# A nanobody against a WecB/TagA/CpsF glycosyl transferase

The starting design was a 119-residue nanobody, modelled against a strand and the neighbouring helices of a WecB/TagA/CpsF family glycosyl transferase from the Rhizobium/Agrobacterium group.

Target sequence: MDQRTPEMSEQAPAKQRRASVFGIEFSTWDAGRIVDAIVTEPVPAGEGLRLLVTANLDHIVQLNRNAAFKAAYDKAWLTTVDGAPVFLYARLRGLDVPGRITGADLFPEIIERLKPGIHRPLLLCSSETTAAILDEKLRALGFSEHLIVTAPPAFERNEVFGRELVSKLRENRVTHVFFGIGAPKSEIWMDKHRADLPDCYGFGFGAGLDFYAGVKSRAPVFLRKAGLEFLWRVATEPRRLARRYFITSWAFCWAVYKDLTADRR

Starting design: EVQLVESGGGLVQAGGSLRLSCAASGFTFVFYVAGWYRQAPGKQRVVVASIYLSGWADYPDSVKGRFTISRDNAKNTVYLQMNSLKPEDTAVYYCAKRPFGSKSSDIHWGQGTQVTVSS

The predicted pose of the binder on its target:
């Protein structure tokens, strides 16, 4: 009687019926499982870049407008849901996503669990201020083989910078590369150079590196758990950011409309 | 070997200006960042200006608009123009150069020059 399970009970998970929204296949892994994989499972020899992307409202809007960014997303190893609008829509469309998983959430858990002598991180920082602080923090964690790079503006269009960065990644057999630079630059750059990168995990965590360094304030935990971190960021950053969220919100509504009308099931 | 020598520090009244110089010798350039750091007594050394090989410069908000970093490649010298000085700018100022993709131990530091801003 208890030796068999009915076949019908194995077909119950709703996530089996819906693979994607916005043309994106979102991960069903929670943050703990993602961090465990990144820290304990080396990228197999010859596989190349494993890109993790964290899709927020702005990313969804840009995917409709930027073919290179879309190409990077299509080749991503994992895509997480970042932010309440994307999470709510994905859940309403039947995806079994575990929650909002941001680069700011992931970066501390990854970097603090990487092991000196085994893992060789490279951090691409947005400022020398962040670079200096993160270098000290990694040394305090016991790293001696880590690399810090401070990106100039428009680094993605600088051919010499790009060649030097690829050379550093390969020469030092970097296992984890963290871009503290905003989308879409980080993801496009990593995808453009994919053939020349070592077998590594790649992350476009943006301001997540600045938050870990303490250069920028992060929202209190209760706001983060309530999905209101965006209000904190608007309140603590320039007024122009609030205007951009307004415009992006309308473009996101358009993206939702297009996704609903393109739904074949 | 790389040697960095700072000069131009001293005592100045609040609202005044100083120009710091950092002369470098023996440095090999491949996508490095040069910068000015300061350390107040009992505090950590922090960046106050950086300049890339391209000439692009960056500043933290606390000094933006008041400090200007520049370089003269012919003289192998980096400058920091400090205007509208405040008592809280009082610190030892260090010149530093970071090679591309470096660890902290790879940074080349000067000996430091004292800047004192009186109220």
């Amino acid at each position: 009687m208890d030796q068999r399970t009915p076949e019908m009970s194995e077909q119950a998970p709703a996530k089996q019926r819906r693979a994607s929204v916005f043309g994106i296949e979102f991960s069903t892994w929670d943050a703990g499982r993602i961090v465990d994989a990144i820290v304990t499972e080396p990228v197999p020899a010859g596989e190349g870049l494993r890109l993790l992307v964290t899709a927020n409202l702005d990313h969804i809007v840009q995917l409709n407008r930027n073919a290179a960014f879309k190409a990077a997303y299509d080749k991503a190893w994992l895509t997480t849901v970042d932010g309440a609008p994307v999470f709510l829509y994905a859940r309403l469309r039947g995806l079994d996503v575990p929650g909002r998983i941001t680069g700011a959430d992931l970066f501390p858990e990854i970097i603090e669990r990487l092991k000196p002598g085994i893992h060789r991180p490279l951090l691409l920082c947005s400022s020398e201020t962040t670079a200096a602080i993160l270098d000290e923090k990694l040394r305090a964690l016991g790293f001696s083989e880590h690399l810090i790079v401070t990106a100039p503006p428009a680094f993605e269009r600088n051919e010499v910078f790009g060649r030097e960065l690829v050379s550093k990644l390969r020469e030092n057999r970097v296992t984890h590369v963290f871009f503290g630079i905003g989308a879409p630059k980080s993801e496009i750059w990593m995808d453009k150079h994919r053939a020349d990168l070592p077998d590594c995990y790649g992350f476009g965590f943006g301001a997540g590196l600045d938050f870990y360094a303490g250069v920028k304030s992060r929202a209190p935990v209760f706001l983060r758990k309530a999905g209101l971190e965006f209000l904190w960021r608007v309140a603590t950053e320039p007024r122009r950011l609030a205007r951009r969220y307004f415009i992006t919100s309308w473009a996101f509504c358009w993206a939702v409309y297009k996704d609903l009308t393109a739904d074949r099931r | 070997e790389v040697q960095l020598v700072e000069s131009g520090g001293g005592l100045v009244q609040a609202g005044g200006s100083l120009r710091l110089s950092c002369a470098a010798s023996g440095f090999t350039f491949v996508f490095y960042v040069a910068g000015w750091y300061r350390q107040a007594p009992g505090k950590q050394r922090v960046v106050v200006a950086s300049i890339y090989l391209s000439g692009w410069a960056d500043y933290p908000d606390s000094v933006k608009g008041r400090f200007t970093i520049s370089r003269d490649n012919a003289k192998n010298t980096v400058y920091l123009q400090m205007n509208s000085l405040k008592p809280e700018d009082t610190a030892v100022y260090y010149c530093a150069k970071r090679p591309f993709g470096s660890k902290s131990s790879d940074i080349h530091w000067g000996q430091g020059t004292q800047v004192t801003v009186s109220s």

Numbering runs sequentially along each chain and follows no antibody scheme. The binder's CDR3 lay along the strand, with S102 hydrogen-bonded backbone to backbone with target I148, and F100 nestled among target V149, F161, E164, L165 and K168. In CDR2, Y52 and W56 covered the target from T150 to P153. Binder V33, V47 and S50 gathered around target E128, which formed a salt bridge with binder R98.

All structures and outcomes here were computed rather than measured, with each mutant judged at its predicted interface against the incumbent, the best design so far.

## Contacts across the three CDRs

The F31M mutant was predicted to associate with the target more readily than the starting design, and became the incumbent. In CDR1, phenylalanine had rested on target V160, whereas methionine reached F161 and E164. Its flexible chain may have fitted this helix surface well enough to offset a lost hydrogen bond from binder Y52 to the backbone of target A151.

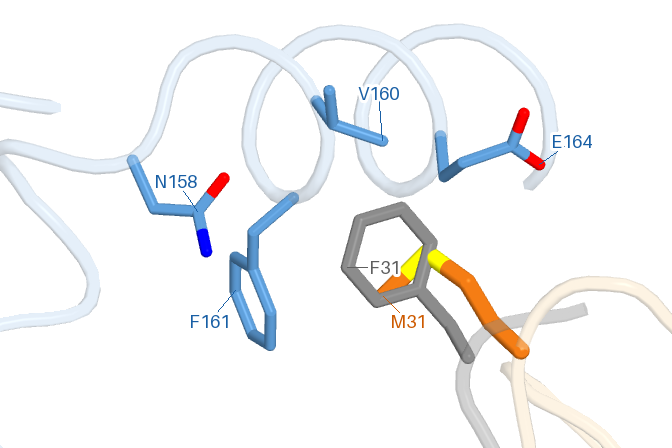
F31M near target V160, F161 and E164, with the old side chain gray, the new one orange and target residues blue. Throughout, dashed lines are the polar contacts of just the one model drawn; only those that persist from model to model count as bonds in the text.

With M31V and G101Y, the modelled interaction was severely undermined, and no reliable pose emerged. Valine may have lacked methionine's reach, while tyrosine added a ring where glycine had only grazed target L147 to V149 and K168. Either replacement could have been responsible.

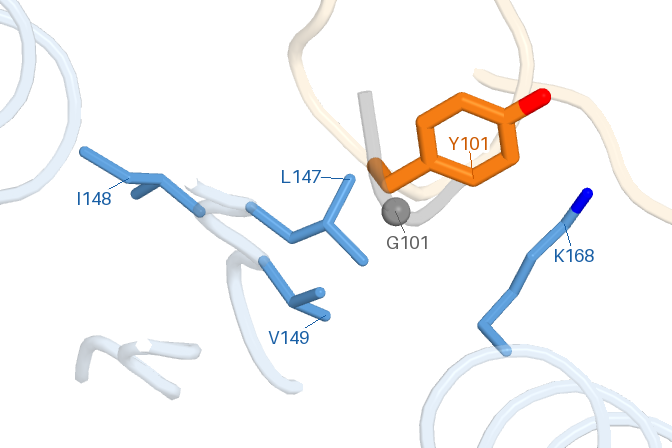
G101Y beside target L147, I148, V149 and K168.

Once S102G was introduced, the predicted interaction weakened sharply, leaving the binder's placement uncertain. Serine had bonded to target I148 through backbone atoms that glycine also has, so this contact alone did not explain the loss. Added flexibility may have unsettled the loop.

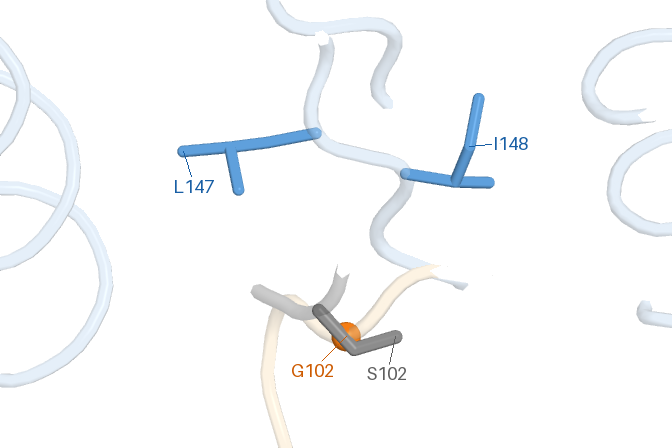
S102G beside target L147 and I148.

The V33K and W56I replacements greatly reduced predicted affinity, and no convincing complex formed. Lysine offered a positive charge near target E128, but also near binder R98. Isoleucine removed the broad ring that had covered target P152 and P153, and prolines often stack well on aromatic faces. The two effects could not be separated.

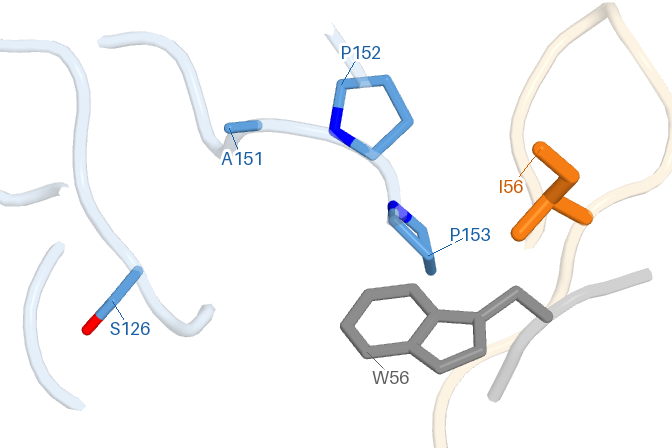
W56I near target S126, A151, P152 and P153.

G101E with S104E weakened modelled binding drastically, with no dependable pose. Binder S104 had hydrogen-bonded to both D135 and R139 on a target helix. Glutamate might have been too long there or repelled by D135, although crowding at binder position 101 was also plausible.

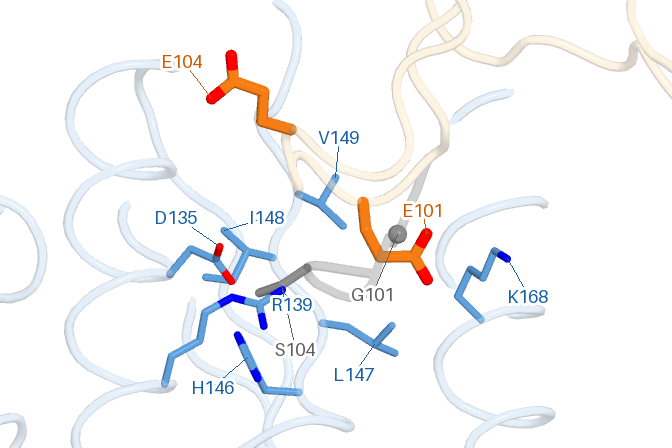
G101E and S104E with target D135, R139, I148, V149 and K168.

## The flank of CDR2 and the CDR3 backbone

W56L and D58N, both in CDR2, strongly disfavored predicted binding, and the binder could not be placed with confidence. The pair removed the ring over the target prolines and a negative charge near target S127 and E128, so neither change could be blamed alone.

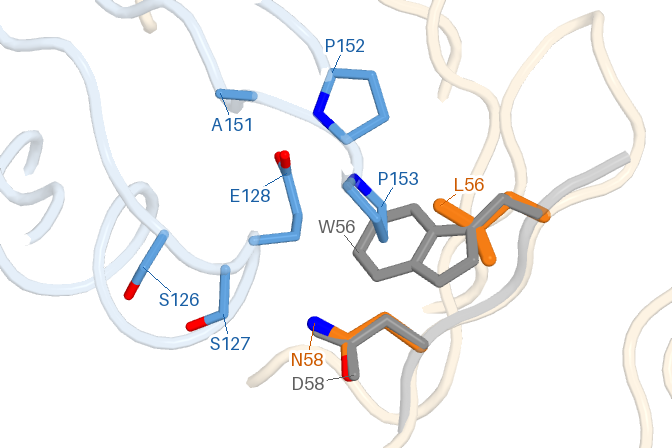
W56L and D58N laid onto the incumbent's pose, near target S127, E128, P152 and P153.

The S102V mutant was expected to associate far less readily than the incumbent, and had no well-defined pose. Like glycine, valine could in principle have kept the backbone bond to target I148. Together, these mutants suggested that serine's small, polar side chain helped shape the loop.

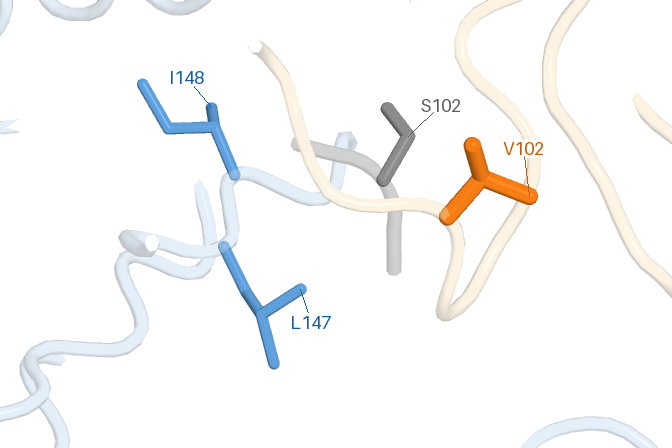
S102V beside target L147 and I148.

Due to D58G, the computed interaction was badly undermined and its geometry became doubtful. Aspartate had only brushed target S127 and E128, so direct contacts did not account for so large a loss.

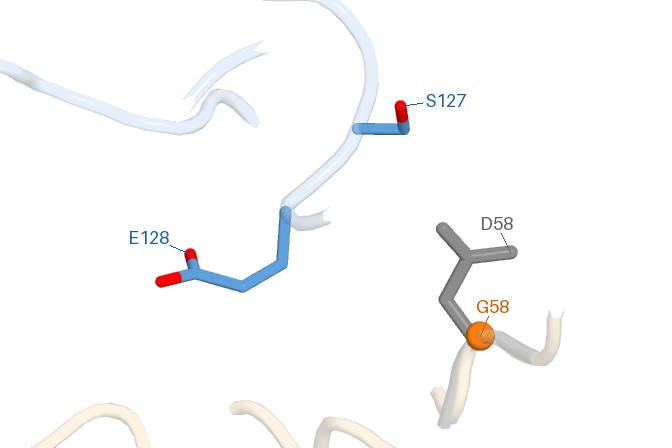
D58G laid onto the incumbent's pose, near target S127 and E128.

Once D58Y was introduced, the modelled interaction weakened greatly, again without a trustworthy pose. Since both removing and enlarging the side chain were costly, aspartate may have supported the binder's own conformation near target E128.

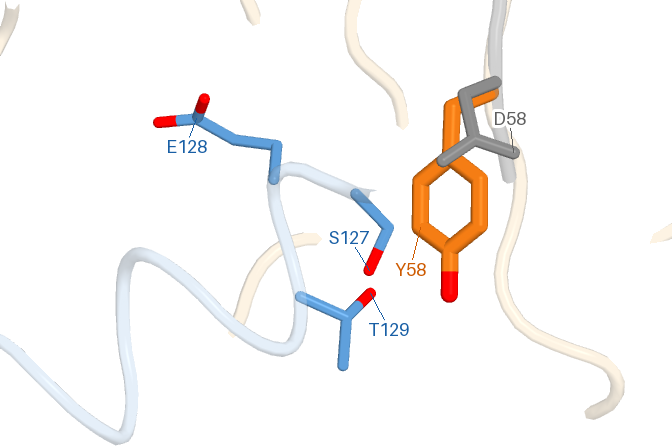
D58Y laid onto the incumbent's pose, near target S127, E128 and T129.

The G101M replacement sharply reduced predicted affinity and left the binding arrangement unresolved. This mutant isolated the glycine, which lay between the target strand and target K168. The loop probably needed glycine's small size or unusual backbone angles, a reading that also fitted the earlier tyrosine and glutamate mutants.

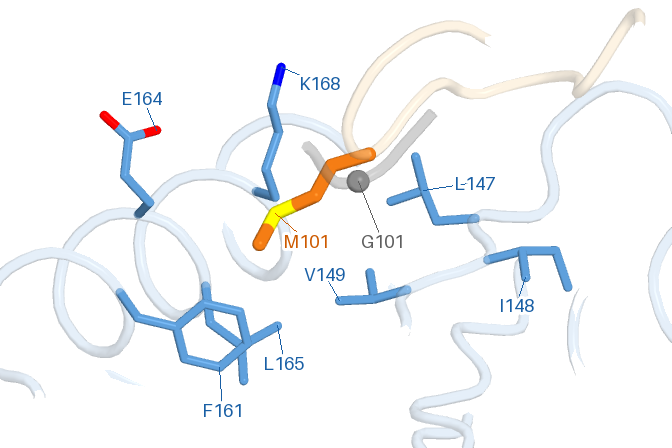
G101M among target L147, I148, V149, L165 and K168.

## The surface between target E128 and P152

V33L with Y52F strengthened predicted binding greatly, and both joined F31M in the new incumbent. Valine had by then only skimmed target E128, whereas the longer leucine settled against it. Phenylalanine kept tyrosine's contacts with target T150, A151 and P152 while shedding a hydroxyl, which can be costly to bury without a partner. Elsewhere, binder Y32 gained a hydrogen bond to the backbone of target T150, and binder M31 lost contact with target E164. Closer nonpolar packing was a plausible cause, but the credit belonged to the pair.

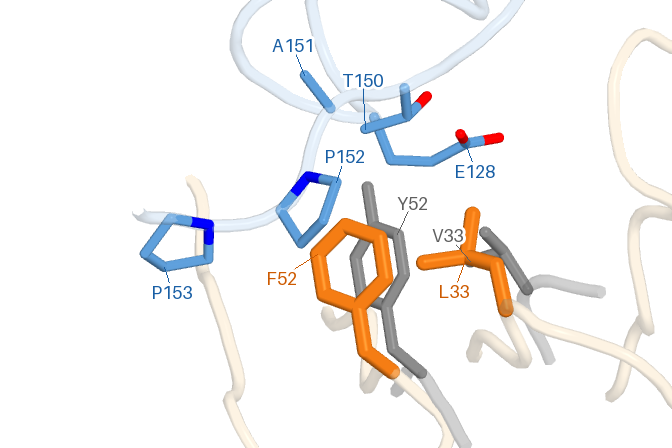
V33L and Y52F with target E128, T150, A151 and P152.

F52L in CDR2 favored binding in the prediction and was carried into the next incumbent. Leucine gave up target T150 and A151 but kept P152, which binder W56 now also contacted. Binder R98 lost its packing against target E128 while keeping the salt bridge, and binder K103 drew away from target L147. The contacts did not clearly explain the gain, though a smaller residue may have let CDR2 sit more comfortably on the prolines.

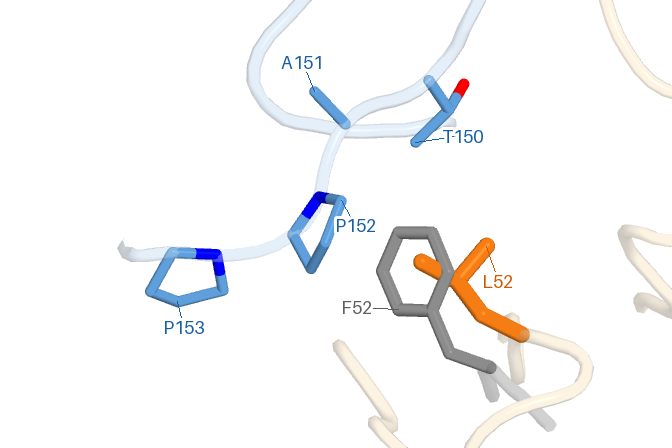
F52L beside target T150, A151, P152 and P153.

## The target's acidic residues and the pocket by F161

The mutant carrying W56R and K103E was predicted to associate much less readily than the incumbent, and found no credible pose. Binder K103 had formed a salt bridge with target E145, which glutamate would be expected to repel. Arginine also removed the aromatic cover on the target prolines, so charge reversal was only one possible cause.

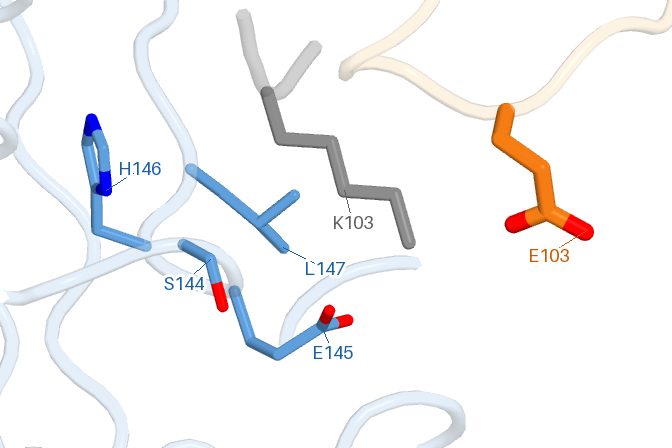
K103E laid onto the incumbent's pose, near target S144, E145, H146 and L147.

With F100V and G101Q, the modelled interaction was heavily undermined and the placement became unreliable. Valine was probably too short for phenylalanine's pocket between the target strand and helix. Glutamine replaced a glycine whose backbone now hydrogen-bonded to target K168, at a position that had already proved sensitive by itself.

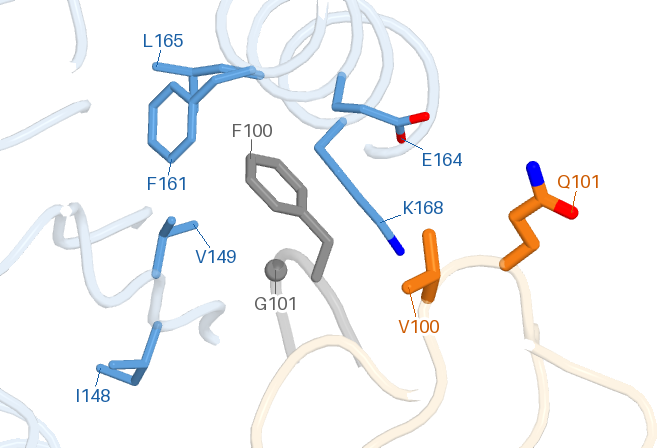
F100V and G101Q laid onto the incumbent's pose, among target V149, F161, L165 and K168.

Once R98W and F100L were introduced, the predicted interaction weakened greatly and the binder adopted a different pose. The salt bridge to target E128 and the pocket contacts disappeared. Tryptophan instead met target K115 and I118, and leucine met target T40. Changing two likely anchors together may have released the original site.

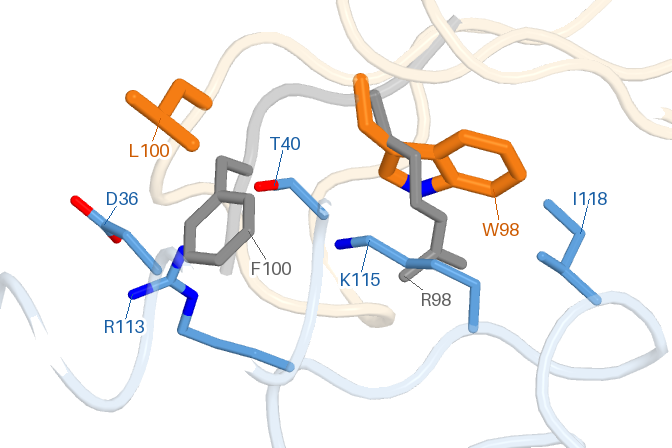
R98W and F100L near target T40, K115 and I118, with the old binder laid onto the new pose.

The F100Y replacement reduced computed affinity drastically, leaving no secure pose. Tyrosine added only a hydroxyl, so the pocket lined by target V149, F161 and L165 probably lacked either room or a hydrogen-bonding partner for it.

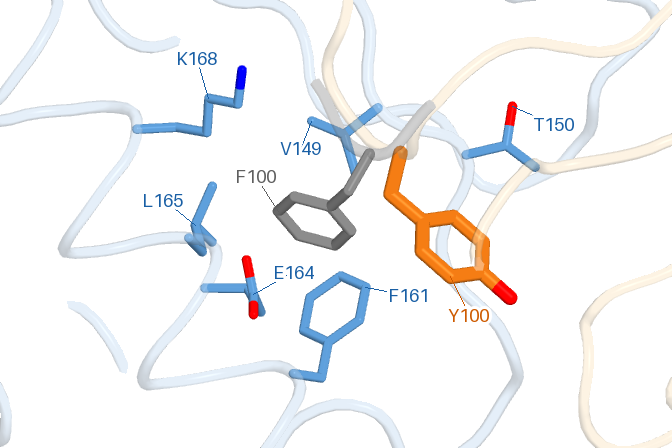
F100Y laid onto the incumbent's pose, among target V149, F161, E164, L165 and K168.

L33D weakened predicted binding severely, and the complex was poorly defined. Leucine had rested against target E128 and T150. Aspartate offered less nonpolar surface and probably repelled E128. The earlier mutant with lysine here had also fared poorly, although it carried a second replacement.

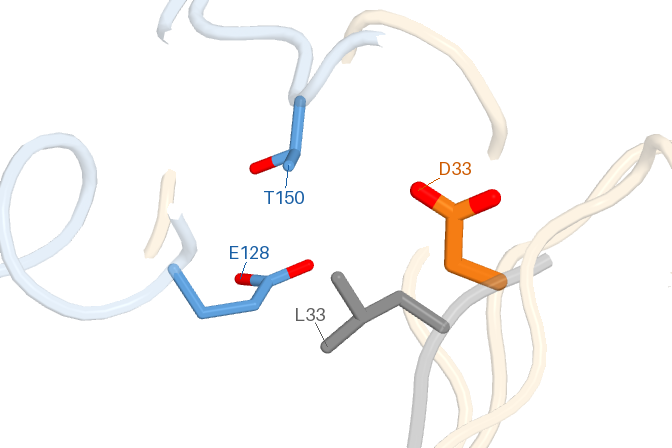
L33D beside target E128 and T150.

## The interface as a whole

The best design carried F31M, V33L and Y52L, the last reached by way of phenylalanine. It ranked far above the start, with a confidently predicted interface.

Final design: EVQLVESGGGLVQAGGSLRLSCAASGFTFVMYLAGWYRQAPGKQRVVVASILLSGWADYPDSVKGRFTISRDNAKNTVYLQMNSLKPEDTAVYYCAKRPFGSKSSDIHWGQGTQVTVSS

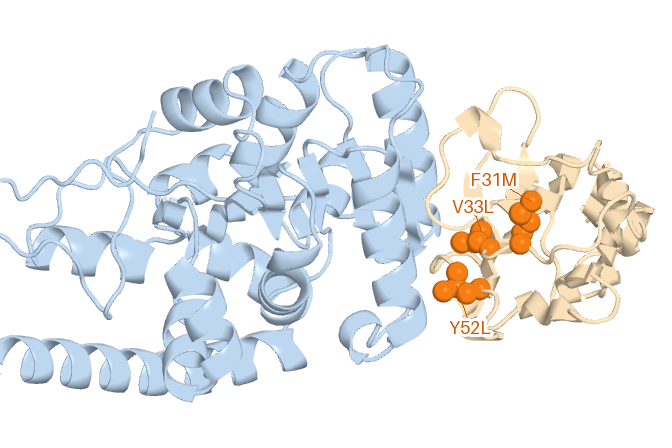
The whole final complex, with the target pale blue, the binder pale orange and side chains that differ from the start as orange spheres.

The predictions favored a CDR3 fitted closely to the target strand, with phenylalanine at 100 in the pocket, glycine at 101, and serine at 102 paired with target I148. Around these, binder R98 and K103 formed salt bridges with target E128 and E145, and binder S104 hydrogen-bonded to target D135 and R139, though none of these binder residues was replaced alone.

Outside CDR3, the predictions favored aliphatic side chains, namely methionine at 31 and leucine at 33 and 52, alongside tryptophan at 56 over the target prolines and aspartate at 58. Binder Y32 and Y37, never varied, supplied hydrogen bonds to target T150 and E128.

The changes to avoid in the binder, on the evidence of single replacements, were a hydroxyl on F100, a bulky side chain at 101, a negative charge at 33, and the loss of S102 or D58. Even residues with faint or backbone-only contacts could be essential to predicted binding.